# Mutating a nanobody against a streptococcal lipoate protein ligase domain

The target, a lipoate protein ligase C-terminal domain-containing protein from Streptococcus: IRYHRDGRFAGGTVDIHLEVEKGRIAKCRIYGDFFAKGNIDEVENKLIGTRLLEEDLQAVLADLDMAHYFGKISAEELVGLILSEG

The starting nanobody, numbered sequentially rather than by an antibody scheme: QVQLVESGGGLVQAGGSLRLSCTASGRTVSDLDVAWFRQAPGKEREFLATVWASNGRTYYMDSVKGRFTISRDKGKNTVYLQMDSLKPEDTAVYYCTASEADAPYWDYWGQGTQVTVSS

The site spanned target strands carrying R2, H17, E19, K27, R29 and Y31, a helix carrying D41 and N45, and a loop carrying I48 and G49. The nanobody's CDR1 and CDR3 met the strands, while CDR2 faced the helix and loop. All structures and binding outcomes here are computational predictions, presumably reasonable but not measured results.

Below, mutated residues belong to the nanobody, and their partners to the target.

## 1. D33K+D102T+D107S

D33 in CDR1 formed salt bridges with K27 and R29. In CDR3, D102's backbone hydrogen-bonded to Y31, and D107 paired with R2. Our model suggested that these mutations severely hindered recognition. No reliable pose emerged. Removing three acids and adding a lysine probably suited this basic patch poorly.

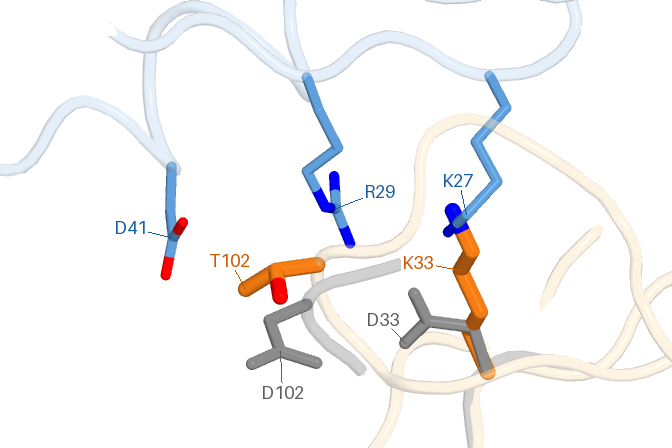
D33K+D102T overlaid on the earlier pose near K27, R29 and D41, with old side chains gray, new ones orange and target residues blue. These views use one predicted model apiece and draw its polar contacts as dashes; some don't hold up in repeat predictions, and the text doesn't count them.

## 2. Y59L

Y59 in CDR2 rested against I48 and G49. Following Y59L, predicted binding was enhanced, making this the running best. Leucine kept only the I48 contact, and the nanobody's M61 shifted from R24 to I48. A smaller aliphatic side chain may have let both settle around that isoleucine.

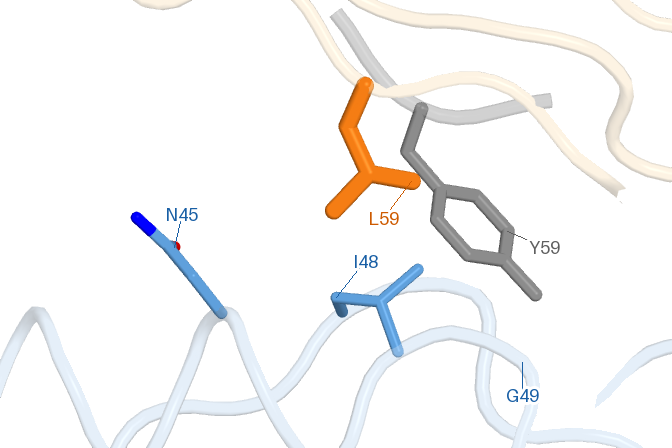
Y59L beside target N45, I48 and G49.

## 3. S54R+P104G

S54 in CDR2 had no steady partner, while P104 in CDR3 lay against H17 and R29. The mutant's predicted affinity came out ahead, and it became the running best. R54 formed a salt bridge with D41. G104 only grazed the target, but the backbones of nanobody E100 and A103 gained hydrogen bonds to K27. The new charge pair, a more flexible loop, or both could have helped.

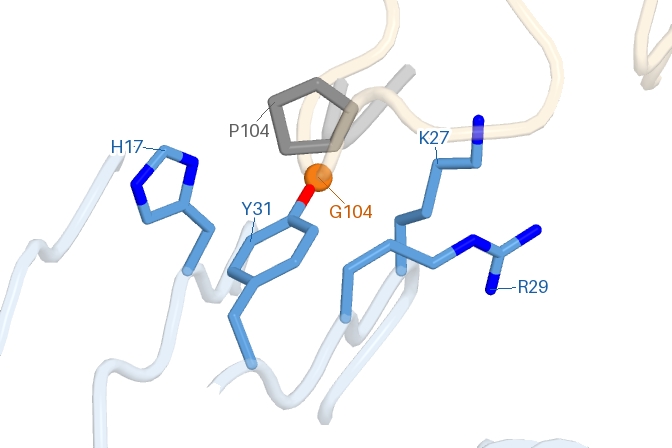
P104G with target H17, K27, R29 and Y31.

## 4. D102E

D102 bonded to Y31 through its backbone. The modelled bottom line on D102E was unaffected binding, so the running best stayed. Glutamate preserved both the bond and the charge, suggesting room for a longer side chain.

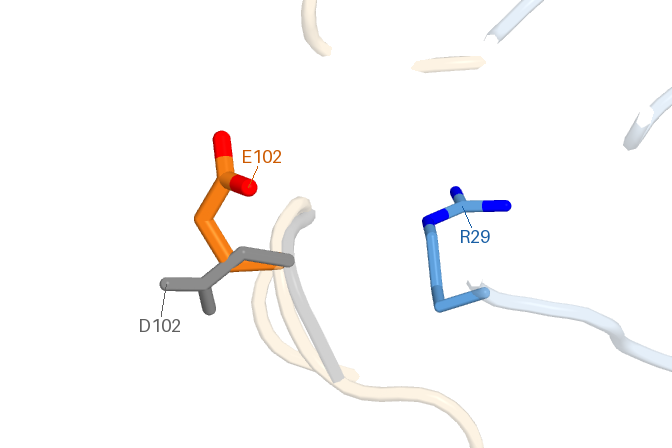
D102E near target R29.

## 5. S99G

S99 in CDR3 hydrogen-bonded to K27. When S99G was introduced, predicted binding declined sharply. Glycine hardly reached K27, and nanobody W52 lost contact with I48. New backbone bonds elsewhere in CDR3 apparently could not replace the serine's hold on the lysine.

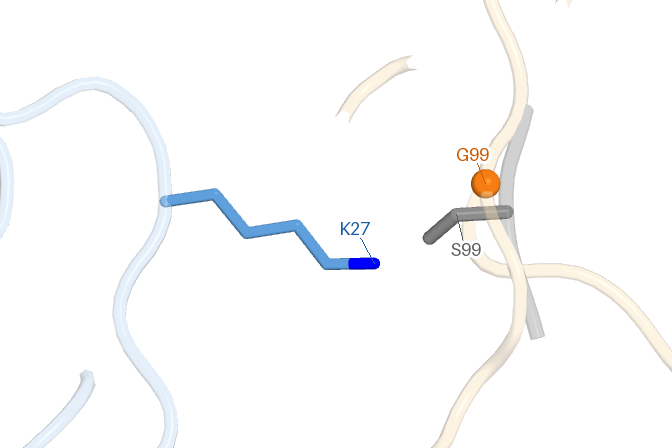
S99G beside target K27.

## 6. D102E+Y105S

D102 bonded to Y31, while Y105 in CDR3 lay across R2, Y3, H17, L18 and E19 and hydrogen-bonded to Y3's backbone. Against the running best, predicted binding was a tie, and the pair was not kept. S105 touched only R2, but nanobody G104 gained a backbone-to-backbone bond with E19, and L59 reached N45. These gains may have offset the missing ring.

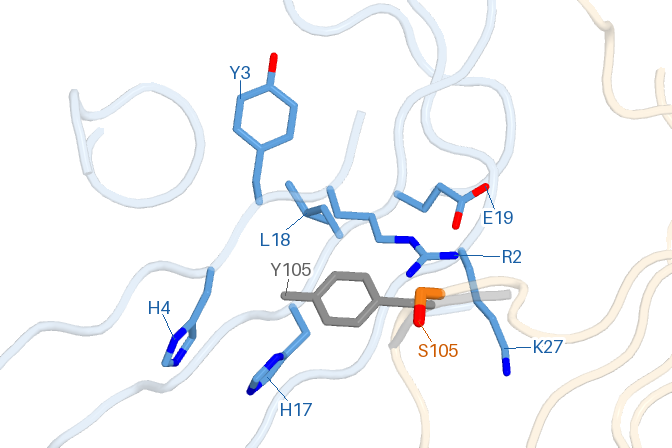
Y105S with target R2, Y3, H17, L18 and E19.

## 7. A101S+Y105F

A101's backbone in CDR3 bonded to R29, and Y105's hydroxyl was a likely partner for Y3's backbone. Our model suggested that the pair greatly hindered recognition. The mutant had no dependable pose. Keeping a ring without its hydroxyl may have been costly, but A101S could equally have been responsible.

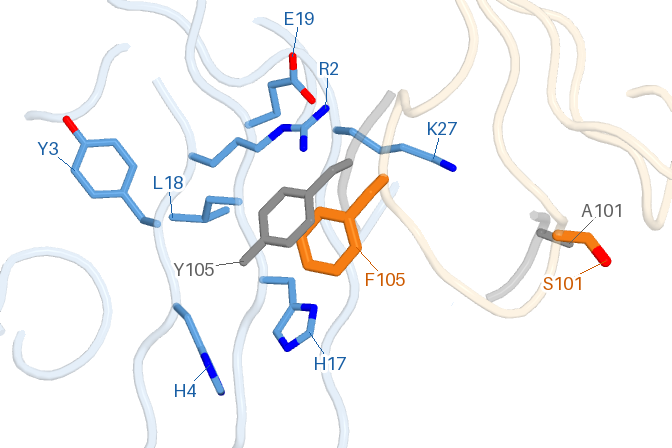
A101S+Y105F overlaid on the earlier pose near target R2, Y3, H17 and E19.

## 8. A103E+G104P

A103's backbone bonded to K27, and G104 skimmed the strands. Following these mutations, predicted binding was reduced. E103 kept its bond and proline again met H17 and R29, but nanobody E100 lost its bond to K27. Proline may have restricted the loop, although glutamate's effect was not isolated.

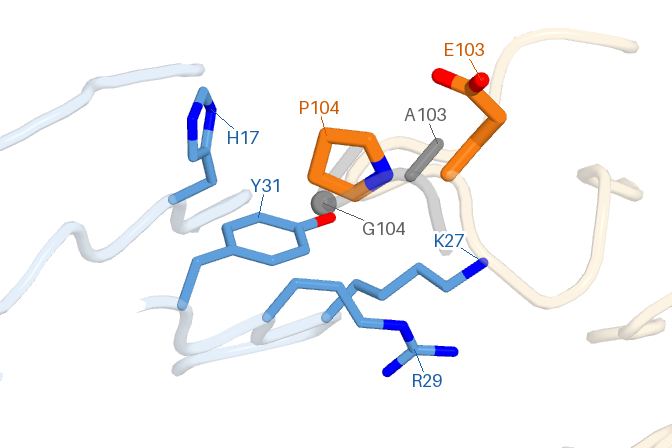
A103E+G104P with target H17, K27, R29 and Y31.

## 9. D33G+W52M

D33 paired with K27 and R29, and W52 in CDR2 covered N45 and I48. The mutant's predicted affinity came out far behind. The model could not place it confidently. Losing either the salt bridges or the broad indole surface could explain this.

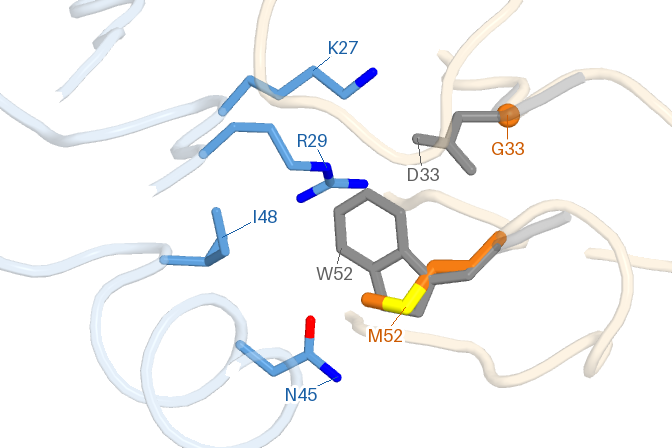
D33G+W52M overlaid on the earlier pose near target K27, R29, N45 and I48.

## 10. D102Q

D102 again met the target through its backbone bond to Y31. The bottom line on D102Q was much poorer predicted binding. That bond survived, so contacts alone did not explain the drop. Since similarly sized glutamate was tolerated, negative charge near R29 probably mattered.

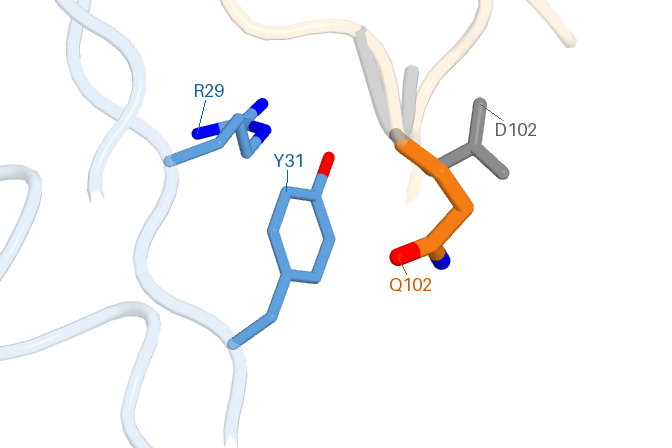
D102Q beside target R29 and Y31.

## 11. S99I+A101T

S99 bonded to K27, and A101's backbone to R29. When both mutations were introduced, modelled binding declined steeply. No convincing pose remained. Like glycine, isoleucine lacks serine's hydroxyl, and two branched side chains may also have crowded the loop.

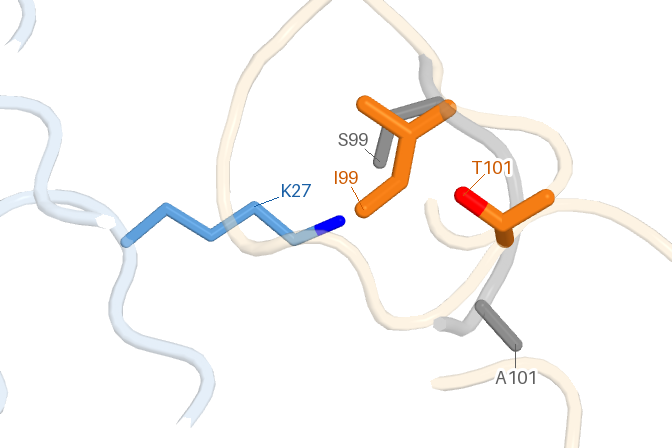
S99I+A101T overlaid on the earlier pose near target K27.

## 12. W52N+R54Y+Y105F

W52 covered N45 and I48, R54 paired with D41, and Y105 bonded to Y3. In predicted binding, the advantage went heavily to the running best. The mutant's placement was uncertain. It had shed an indole, a charge and a hydroxyl together, leaving their separate costs unknown.

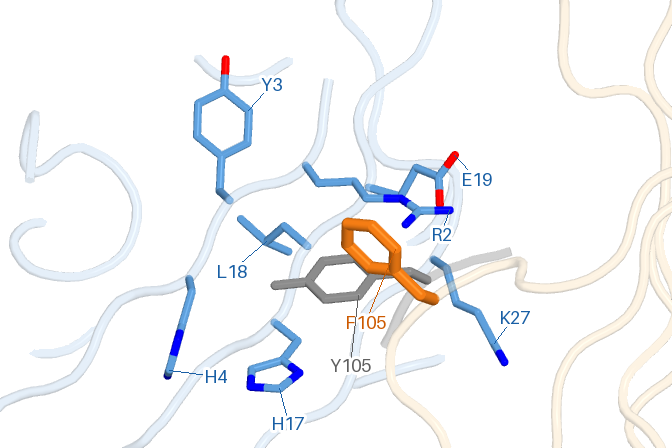
Y105F overlaid on the earlier pose near target R2, Y3, H17 and E19.

## 13. D102N+A103L

The backbones of D102 and A103 bonded to Y31 and K27, respectively. Our model suggested that the pair hindered recognition. Both bonds persisted, but nanobody W52 lost I48, and Y105 lost its bond to Y3. Neutralizing position 102 may again have hurt, though leucine's bulk could have contributed.

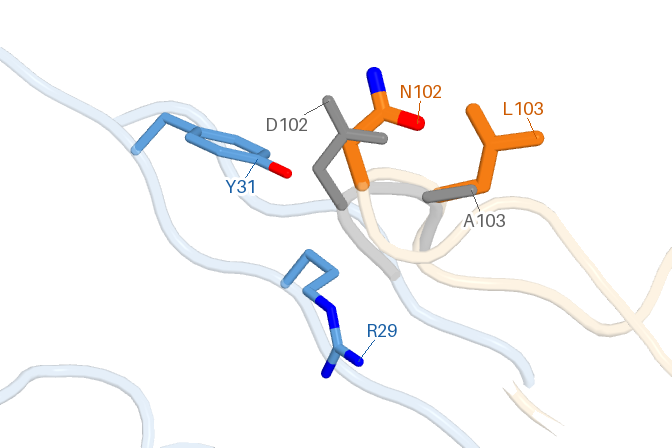
D102N+A103L near target R29 and Y31.

## 14. Y105I

Y105 spread across the strands from R2 to E19. Following Y105I, predicted binding was greatly reduced. No trustworthy pose was found. Tyrosine and serine had both been tolerated, so a branched, nonpolar side chain may have fitted this largely polar surface badly.

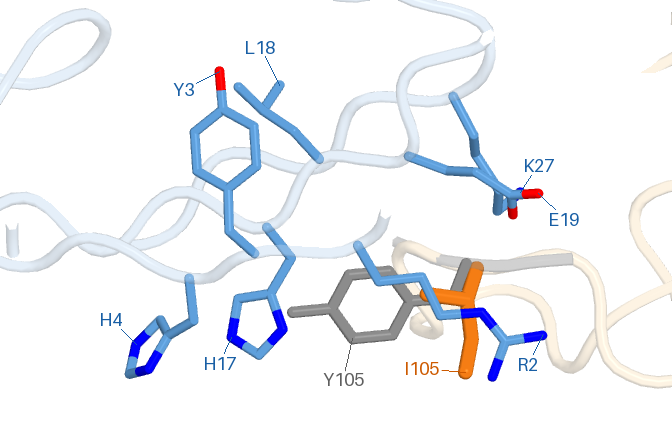
Y105I with target R2, Y3, H17, L18 and E19.

## 15. W52R

W52 lay against N45 and I48. The computed affinity of W52R came out far behind the running best. It lacked a reliable pose. This single mutation suggested that the patch preferred a broad aromatic face to a flexible, positive side chain.

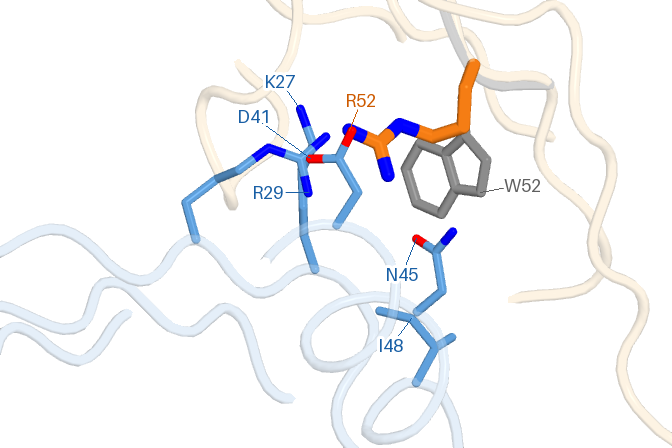
W52R overlaid on the earlier pose near target K27, R29, D41, N45 and I48.

## 16. W52N+G104L+Y105W

W52 touched N45 and I48, G104 brushed the strands, and Y105 lay across them. The bottom line was far poorer predicted binding. The model settled on no clear pose. Losing W52 might have sufficed, and added bulk in CDR3 could have compounded it.

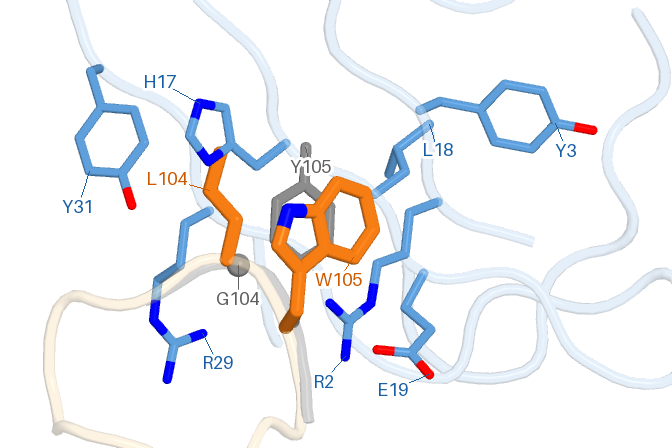
G104L+Y105W overlaid on the earlier pose near target R2, H17, E19, R29 and Y31.

## 17. N55D+D102E+Y105S

N55 in CDR2 had no steady partner, D102 bonded to Y31, and Y105 covered the strands. When these mutations were introduced, predicted binding improved, giving a new running best. As in mutant 6, S105 touched R2, G104 bonded to E19, and L59 reached N45. That mutant had only tied, pointing to N55D as the difference. Yet D55 sat near the like-charged D41, and W52 lost I48, so the contacts did not explain the gain.

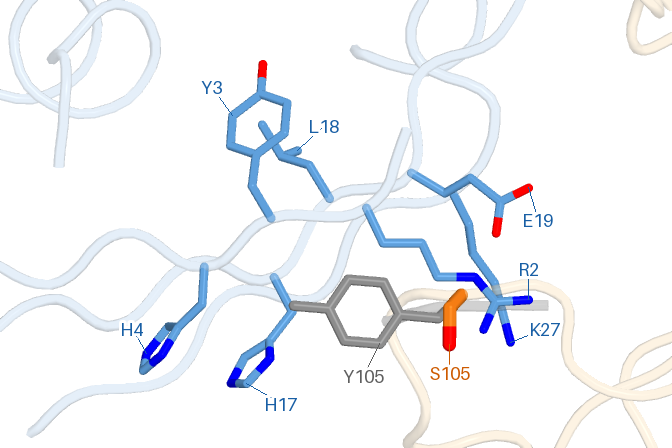
Y105S beside target R2, Y3, H17, L18 and E19.

## 18. S105N+W106Y

S105 touched R2. W106 in CDR3 rested on E19, A26 and K27, bonding to R2 and E19 through its backbone and also to A26's backbone. Predicted binding strongly favored the running best over this mutant. No credible pose emerged. Tyrosine probably could not reproduce the indole's packing and bonding, although S105N was never tested alone.

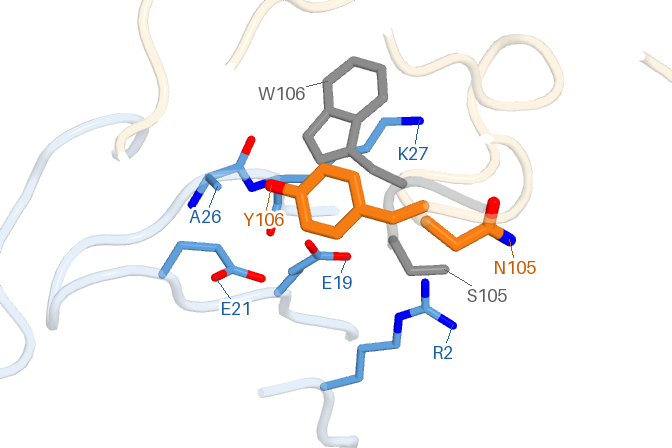
S105N+W106Y overlaid on the earlier pose near target R2, E19, E21, A26 and K27.

## What this target wants from a binder

The overall best was mutant 17, carrying S54R+N55D+Y59L+D102E+P104G+Y105S: QVQLVESGGGLVQAGGSLRLSCTASGRTVSDLDVAWFRQAPGKEREFLATVWARDGRTLYMDSVKGRFTISRDKGKNTVYLQMDSLKPEDTAVYYCTASEAEAGSWDYWGQGTQVTVSS

Its predicted binding was far better than the starting design's, with a moderately confident interface.

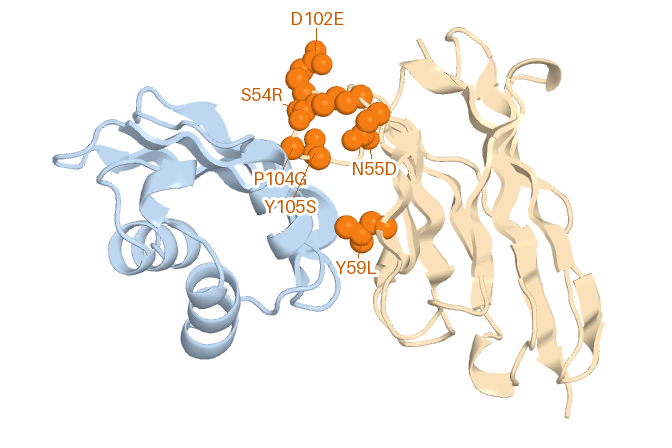
The final complex, with the target pale blue, the nanobody pale orange and side chains differing from the start as orange spheres.

Along the strands, the predictions favored a CDR3 that made backbone bonds to E19, K27, R29 and Y31, with serine at 99 holding K27 and either acid at 102. Position 105 accepted tyrosine or serine. The best design also retained D33 against K27 and R29, D107 against R2, and W106 against E19, A26 and K27, though none was mutated alone.

At the helix and loop, the predictions favored tryptophan at 52 against N45 and leucine at 59 against I48, flanked by framework F47 and M61. R54, paired with D41, and the flexible G104 were favored together, and D55 for unclear reasons.

The predictions argued most directly against glutamine at 102, glycine at 99, isoleucine at 105 and arginine at 52. Combined mutants added weaker warnings against stripping acids from the interface or enlarging positions 101, 103 and 104.